The target is the FaeA-like protein from Haladaptatus: MVTGEPTIETKEIVAAIRDAPAPVVNTRYLADEFDTTIERMKNRLTELVEEGVLEHTEARNRGHLWWLSVETEMES

The starting antibody Fv, numbered sequentially along each chain, is: VH: QVQLVQSGAEVKKPGASVKVSCKASGYTFTSYYMHWVRQAPGQGLEWMGRINPSSGRTKYAPRLQDRVTMTRDTSTSTVYMELSSLRSEDTAVYYCARGRRGQLEYWGQGTTVTVSS VL: DVVMTQSPLSLPVTLGQPASISCKSSQSLLVPLDYNALNWFQQRPGQSPRRLIYEASKRASGVPDRFSGSGSGTDFTLKISRVEAEDVGVYYCMQNLQTPYTFGQGTRLEIK

Predicted complex (target, then binder):
Amino acid sequence: MVTGEPTIETKEIVAAIRDAPAPVVNTRYLADEFDTTIERMKNRLTELVEEGVLEHTEARNRGHLWWLSVETEMES
Amino acid sequence: QVQLVQSGAEVKKPGASVKVSCKASGYTFTSYYMHWVRQAPGQGLEWMGRINPSSGRTKYAPRLQDRVTMTRDTSTSTVYMELSSLRSEDTAVYYCARGRRGQLEYWGQGTTVTVSS
Amino acid sequence: DVVMTQSPLSLPVTLGQPASISCKSSQSLLVPLDYNALNWFQQRPGQSPRRLIYEASKRASGVPDRFSGSGSGTDFTLKISRVEAEDVGVYYCMQNLQTPYTFGQGTRLEIK
């Protein structure tokens, strides 16, 4: 993979999830929002789960689902 | 308390540009998308686009994307909408609205833009 | 683009009587986990729009319980159980499933 793409910042991802039509989003929704690949988006979102910003599950027939942690939701 | 305060009314000639500001307060500016919606006199509502204020990333309505530019200044918590090559049909009230789930919970007071020769 | 169609466009109502407004979308507004990307707004004369209903059926903060939203998929309804004088204005449905977000034409509610 060729690197050099700017990192999608935590705050812009939080804002995007907060503006999504549902409280839970799949990876494709965010990849489309940020004009990036599903794989790059998934890797970035996984980092945010490890940092406690997002929570994540794998759902049967739906793939990976992401949402804001309670701590992040409580930020004003 | 969330407030969205817009700049004052504008009168423009066809072919000019207009830039409307929307100053946000009462919340973390970079945490919520800002949307723009306009309403021609006696008409319904038209969504124009949105901006992610953290990054400046935008998405515009296709009807307007060649003429609209949205920007922000995080140091003043202000979003701007600029519409170029103005025509008489651009006469409208322009609103900013804060998104959450795209549901437009909070609205500015509106800015009237009149395009006349 | 998703087309939103409201009916009626003009709705004269006697004070204290119920009112009902229909909104239909050209495609399903269901998102994962059975949420509907459908909102209702009220615009009183001379005022900015205000959100009444989100996710098809949830009342926004400060909205009286005489307002209710229902429906799913493509067919949605806003109901006012007992119209009051302050309810005069134009009501819009809006889809936020996908950009561009689109509104219905509006329904003008008036007291007859």

All structures and binding effects below are computed, and none has been tested experimentally.

## Mutant 1

Heavy-chain Y32D replaces a ring resting on target Arg18, and heavy-chain N52W replaces an amide hydrogen-bonded to the target's Glu12 backbone. The mutant is predicted to fall far short of the starting design, which remains the incumbent. No reliable bound structure emerges, and neither substitution can be blamed individually.

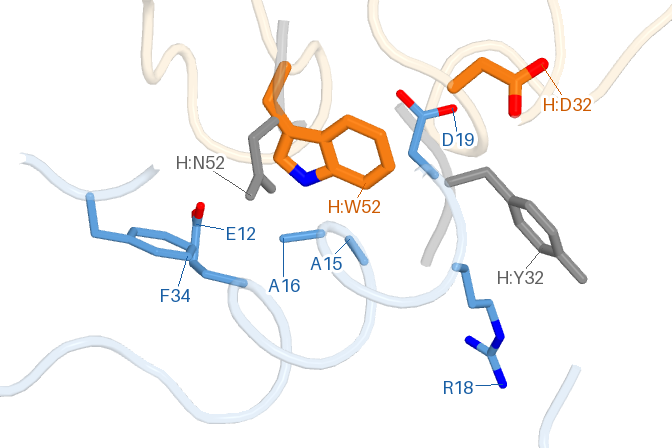
Heavy-chain Y32D and N52W (old side chains gray, new orange) near target Glu12 and Arg18 (blue). Dashes in these pictures mark polar contacts in a single prediction; some don't hold up in repeat predictions, and the text doesn't count them.

## Mutant 2

Heavy-chain Y33G removes a tyrosine that lies against target Ala15, Ala16, Asp19 and Glu33 and hydrogen-bonds to the last. In the model, this looks like a much worse binder than the incumbent. Its placement is uncertain, but glycine presumably leaves these helical residues uncovered.

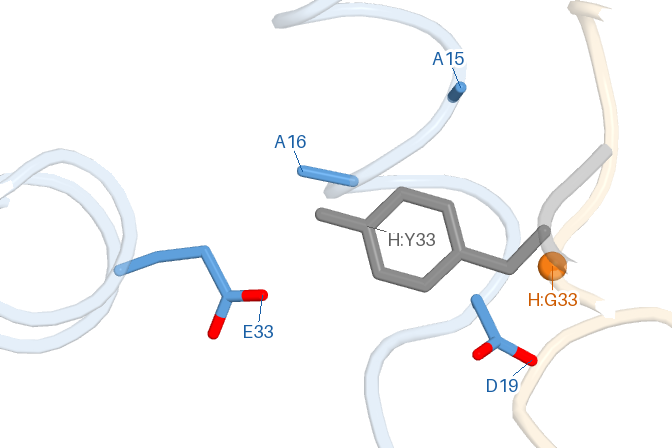
Heavy-chain Y33G with target Ala15, Ala16, Asp19 and Glu33.

## Mutant 3

Light-chain P32I and L33F alter CDR-L1, where the proline grazes target Ala22 and the leucine contacts target Val24. Predicted binding is stronger than the incumbent's, so both are carried forward. The isoleucine still only grazes Ala22 and the phenylalanine finds no stable partner, leaving the gain unexplained.

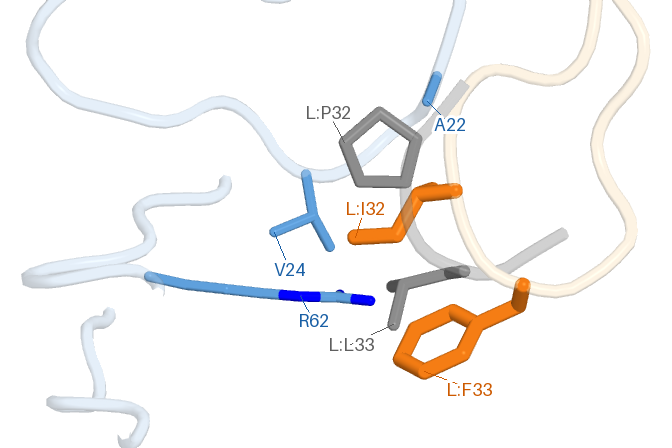
Light-chain P32I and L33F with target Ala22, Val24 and Arg62.

## Mutant 4

Heavy-chain N52L changes only the CDR-H2 asparagine that touches target Glu12 and bonds to its backbone. This mutant is expected to underperform the incumbent by a wide margin. Leucine contacts target Glu12 and Ala15, while heavy-chain Ser54 loses its packing against Glu12. Although similar in size to asparagine, leucine has no polar group, suggesting that the hydrogen bond matters.

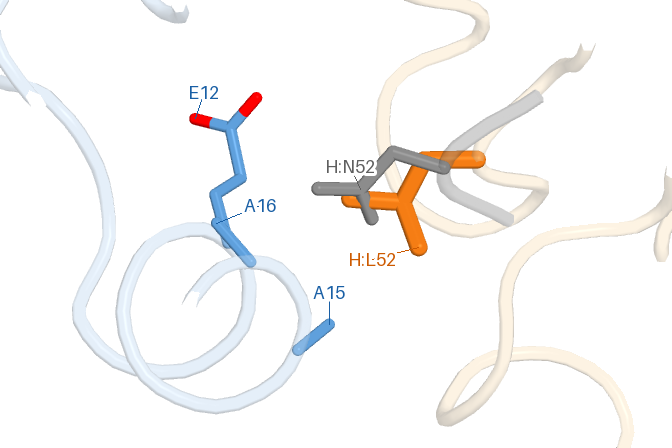
Heavy-chain N52L with target Glu12, Ala15 and Ala16.

## Mutant 5

Light-chain V31L lengthens a side chain sitting against target Pro21 and Ala22. The modelled binder looks neither better nor worse than the incumbent, so valine stays. Leucine keeps only Pro21, while light-chain Phe33 picks up target Val24, perhaps an even exchange of nonpolar contacts.

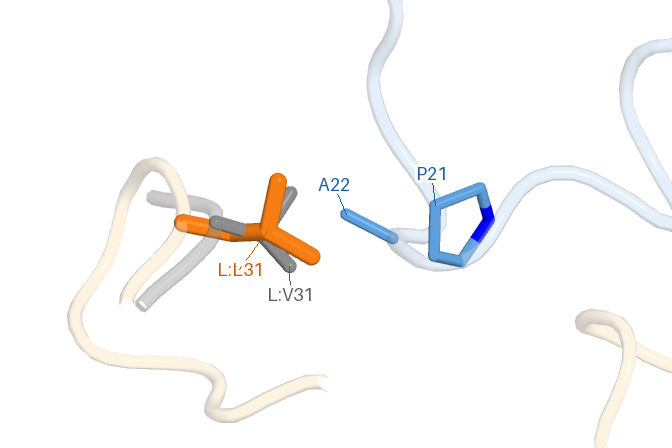
Light-chain V31L with target Pro21 and Ala22.

## Mutant 6

Heavy-chain H35T replaces a histidine hydrogen-bonded to target Asp19. Computed binding strength is far below the incumbent's. Threonine makes no lasting contact, probably because it is too short to reach the carboxylate. The backbones of heavy-chain Ser31 and Arg100 also lose their bonds to target Arg18 and Asp19, respectively.

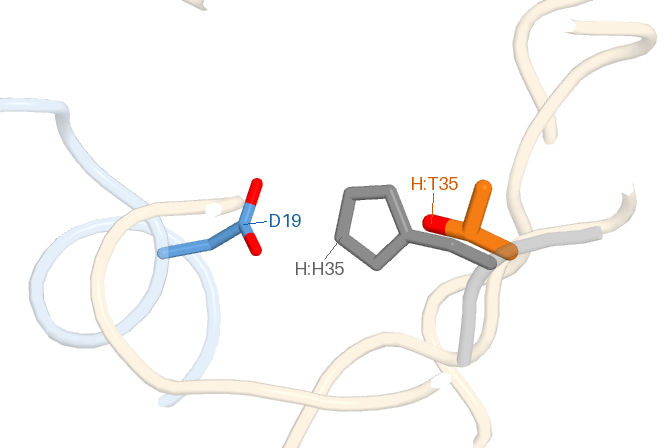
Heavy-chain H35T with target Asp19.

## Mutant 7

Heavy-chain R57S removes a CDR-H2 arginine that forms salt bridges with target Glu12 and Asp35 and leans on target Phe34. The mutant is predicted to trail the incumbent badly. The model settles on no dependable arrangement, but serine likely lacks both the reach and the positive charge that suit this acidic patch.

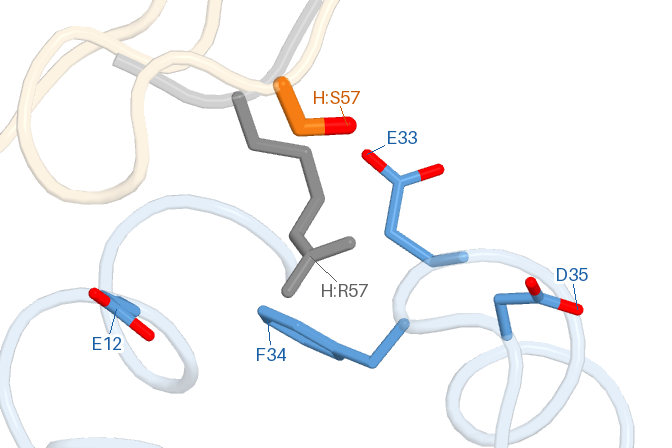
Heavy-chain R57S with target Glu12, Phe34 and Asp35.

## Mutant 8

Heavy-chain Y33N shrinks the tyrosine covering the target's helices, and heavy-chain S55L removes a hydroxyl bonded to target Glu12. Computationally, this looks like a far poorer binder than the incumbent. The new asparagine bonds to target Asp19 and the leucine touches target Lys11, but heavy-chain Asn52 lets go of Glu12. Losing either that hold or the tyrosine ring could explain the drop.

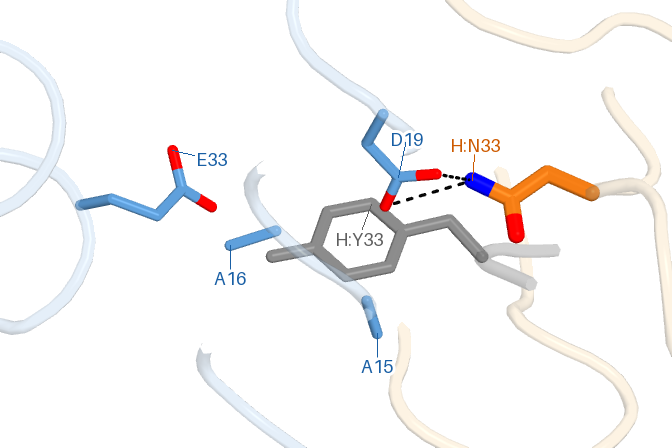
Heavy-chain Y33N with target Ala15, Ala16, Asp19 and Glu33.

## Mutant 9

Light-chain L30V shortens a CDR-L1 residue with no persistent target contact. Predicted affinity rises above the incumbent's, and the substitution is kept. Valine does not engage the target either, but light-chain Phe33 now rests on target Val24 and Arg62. The benefit may be indirect, with the beta-branched valine adjusting how the loop presents its neighbours.

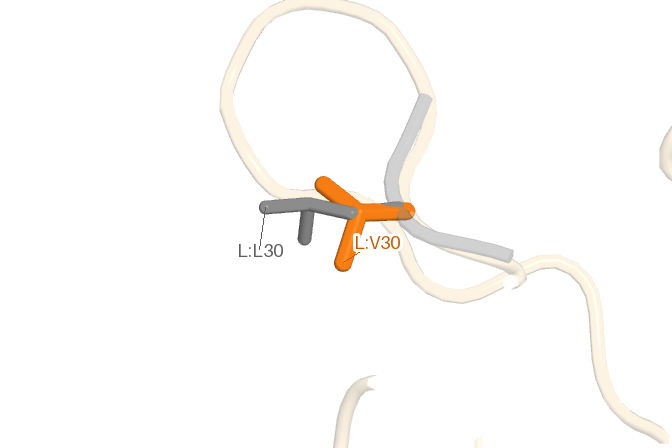
Light-chain L30V, with no target residue near enough to draw.

## Mutant 10

Heavy-chain R101H changes a CDR-H3 arginine that lies along target Ala20, Pro21 and Pro23 and pairs backbone to backbone with target Arg18. The mutant is expected to bind less well than the incumbent. Histidine preserves these contacts and adds hydrogen bonds to the Arg18 and Ala20 backbones, yet heavy-chain Arg100 loses its backbone bond to target Asp19. That neighbouring loss may outweigh the additions.

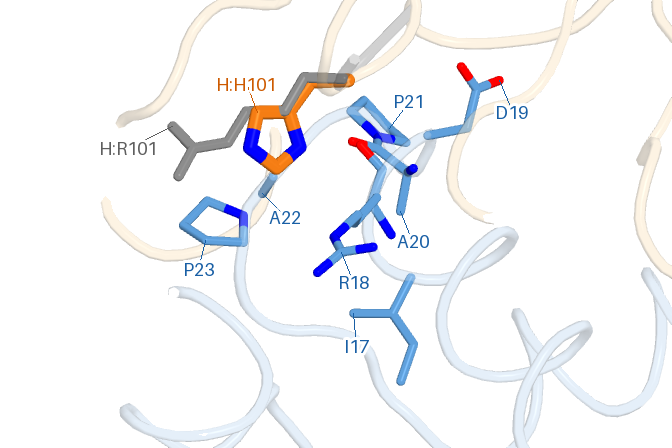
Heavy-chain R101H with target Arg18, Asp19, Ala20, Pro21 and Pro23.

## Mutant 11

Heavy-chain R57S removes the arginine contacting target Glu12 and Phe34, while heavy-chain G102D replaces a glycine whose backbone bonds to target Asp19. In the model, the pair looks much weaker than the incumbent. Neither new residue holds the target. Aspartate could be repelled by Asp19, but R57S was already very costly alone, so the share due to G102D is unknown.

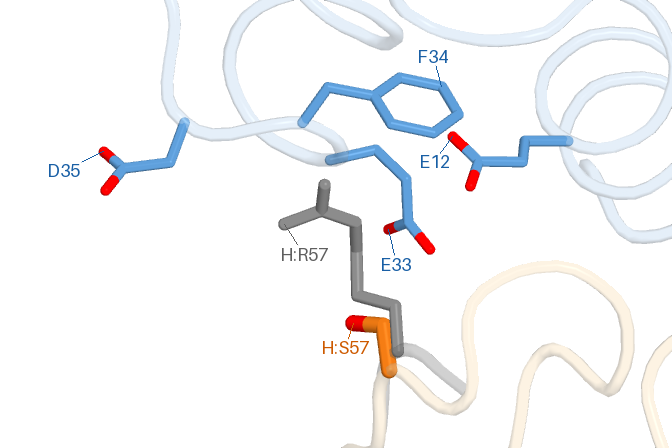
Heavy-chain R57S with target Glu12, Glu33, Phe34 and Asp35.

## Mutant 12

Heavy-chain N52H replaces the amide bonded to the target's Glu12 backbone, and light-chain N96Y enlarges a CDR-L3 residue that brushes target Pro21. Computed affinity is much lower than the incumbent's, with no trustworthy complex to inspect. The result fits a need for Asn52, although the tyrosine may contribute.

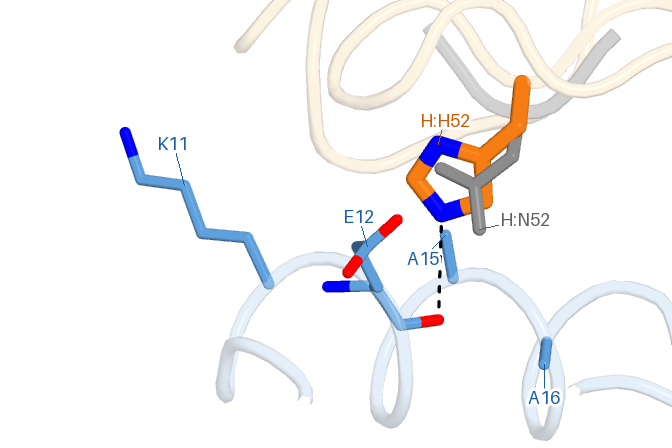
Heavy-chain N52H with target Lys11, Glu12, Ala15 and Ala16.

## Mutant 13

Heavy-chain G102R adds a long side chain to the glycine bonded to target Asp19, and light-chain V31T puts a hydroxyl where valine meets target Pro21 and Ala22. The mutant is predicted to underperform the incumbent greatly. Arginine retains the backbone pairing with Asp19 and reaches Pro21, but threonine disengages and heavy-chain His35 loses Asp19. Crowding and lost nonpolar packing are both plausible causes.

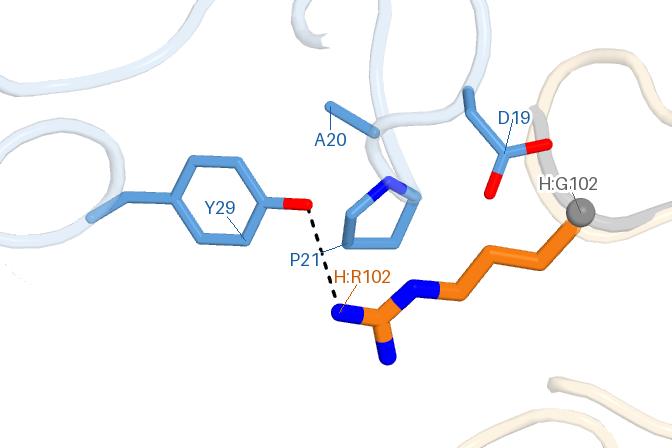
Heavy-chain G102R with target Asp19, Ala20, Pro21 and Tyr29.

## Mutant 14

Heavy-chain S55G removes the serine side chain bonded to target Glu12, and light-chain N36Q extends a residue with no regular target contact. The modelled binder looks better than the incumbent, and both substitutions are adopted. Glycine only skims Glu12 and glutamine stays unengaged, so the contacts offer no explanation. Glycine might ease the CDR-H2 turn, but either change could be responsible.

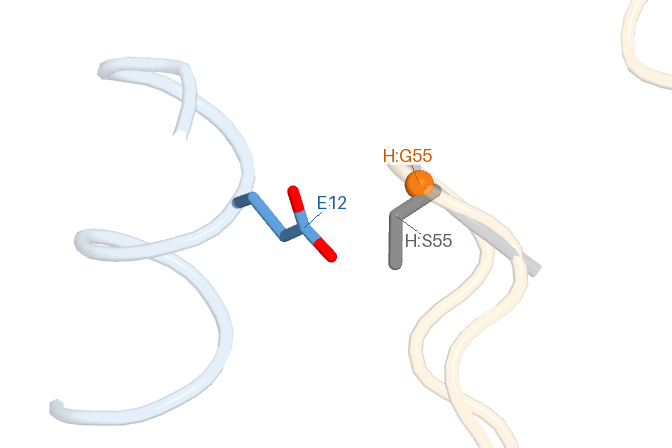
Heavy-chain S55G with target Glu12.

## Mutant 15

Heavy-chain N52W replaces the partner of the target's Glu12 backbone, and light-chain I32E replaces an isoleucine that by now nestles against target Val24, Arg62 and Leu65. Predicted binding strength falls far below the incumbent's, and no credible pose results. Tryptophan probably cannot reproduce the asparagine's bond, and glutamate may suit the partly hydrophobic patch poorly despite Arg62.

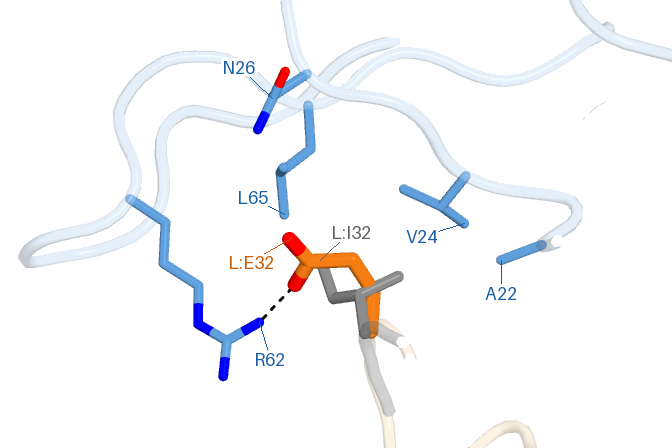
Light-chain I32E with target Val24, Arg62 and Leu65.

## Mutant 16

Heavy-chain N52A trims away the amide bonded to target Glu12, while light-chain I32F enlarges the residue touching target Val24, Arg62 and Leu65. This mutant is expected to bind far more weakly than the incumbent. Alanine makes no stable contact, phenylalanine misses Val24, and heavy-chain Arg57 loses its salt bridge to target Asp35. The missing amide is again a likely cause, though I32F is not tested alone.

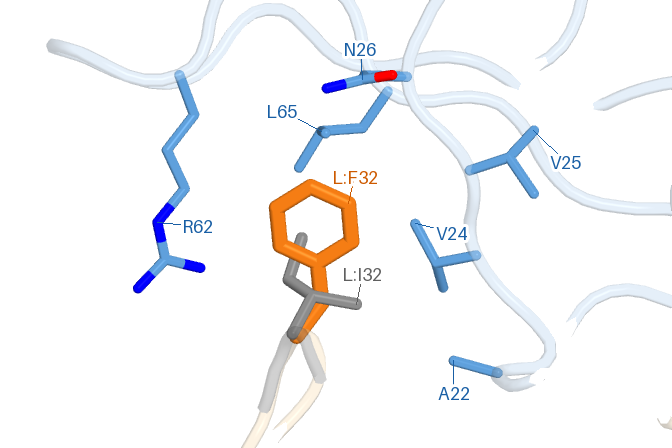
Light-chain I32F with target Val24, Arg62 and Leu65.

## The final design

Mutant 14 is the best overall and is predicted to bind far better than the start. It carries heavy-chain S55G and light-chain L30V, P32I, L33F and N36Q: VH: QVQLVQSGAEVKKPGASVKVSCKASGYTFTSYYMHWVRQAPGQGLEWMGRINPSGGRTKYAPRLQDRVTMTRDTSTSTVYMELSSLRSEDTAVYYCARGRRGQLEYWGQGTTVTVSS VL: DVVMTQSPLSLPVTLGQPASISCKSSQSLVVIFDYQALNWFQQRPGQSPRRLIYEASKRASGVPDRFSGSGSGTDFTLKISRVEAEDVGVYYCMQNLQTPYTFGQGTRLEIK

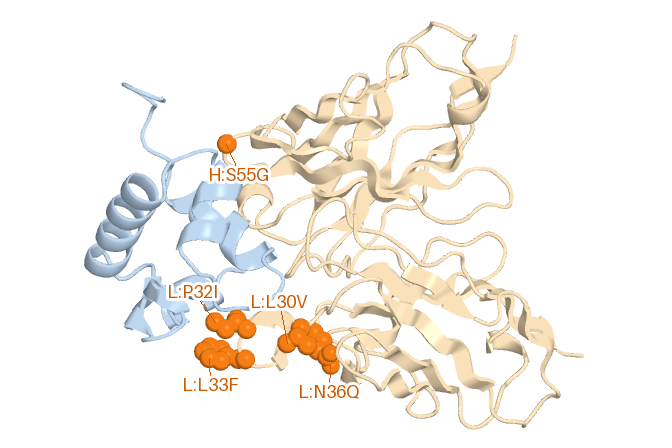
The final complex, with the target pale blue, the binder pale orange and substituted side chains as orange spheres.

The predictions favor preserving the heavy-chain core: aromatic Tyr33 over the target's helices, His35 bonding to target Asp19, the Asn52 amide at the target's Glu12 backbone, and positive Arg57 beside target Phe34 and Asp35. Heavy-chain Arg50, Lys59 and Arg100 also pair with target acids, though none is varied. Along target residues 18 to 23, heavy-chain Arg101 is preferred to histidine, and heavy-chain Gly102 probably needs to stay small.

On the light chain, the predictions favor nonpolar Val31, Ile32 and Phe33 against the target's Pro21, Ala22, Val24 and Leu65, with light-chain Val30 helping from outside the contact surface. Every improvement includes a change in this loop. The predictions argue against shrinking the heavy-chain anchors, trading their hydrogen bonds for hydrophobic contact or removing their positive charge. Less certainly, since those substitutions come only in pairs, they also discourage polar side chains at light-chain positions 31 and 32.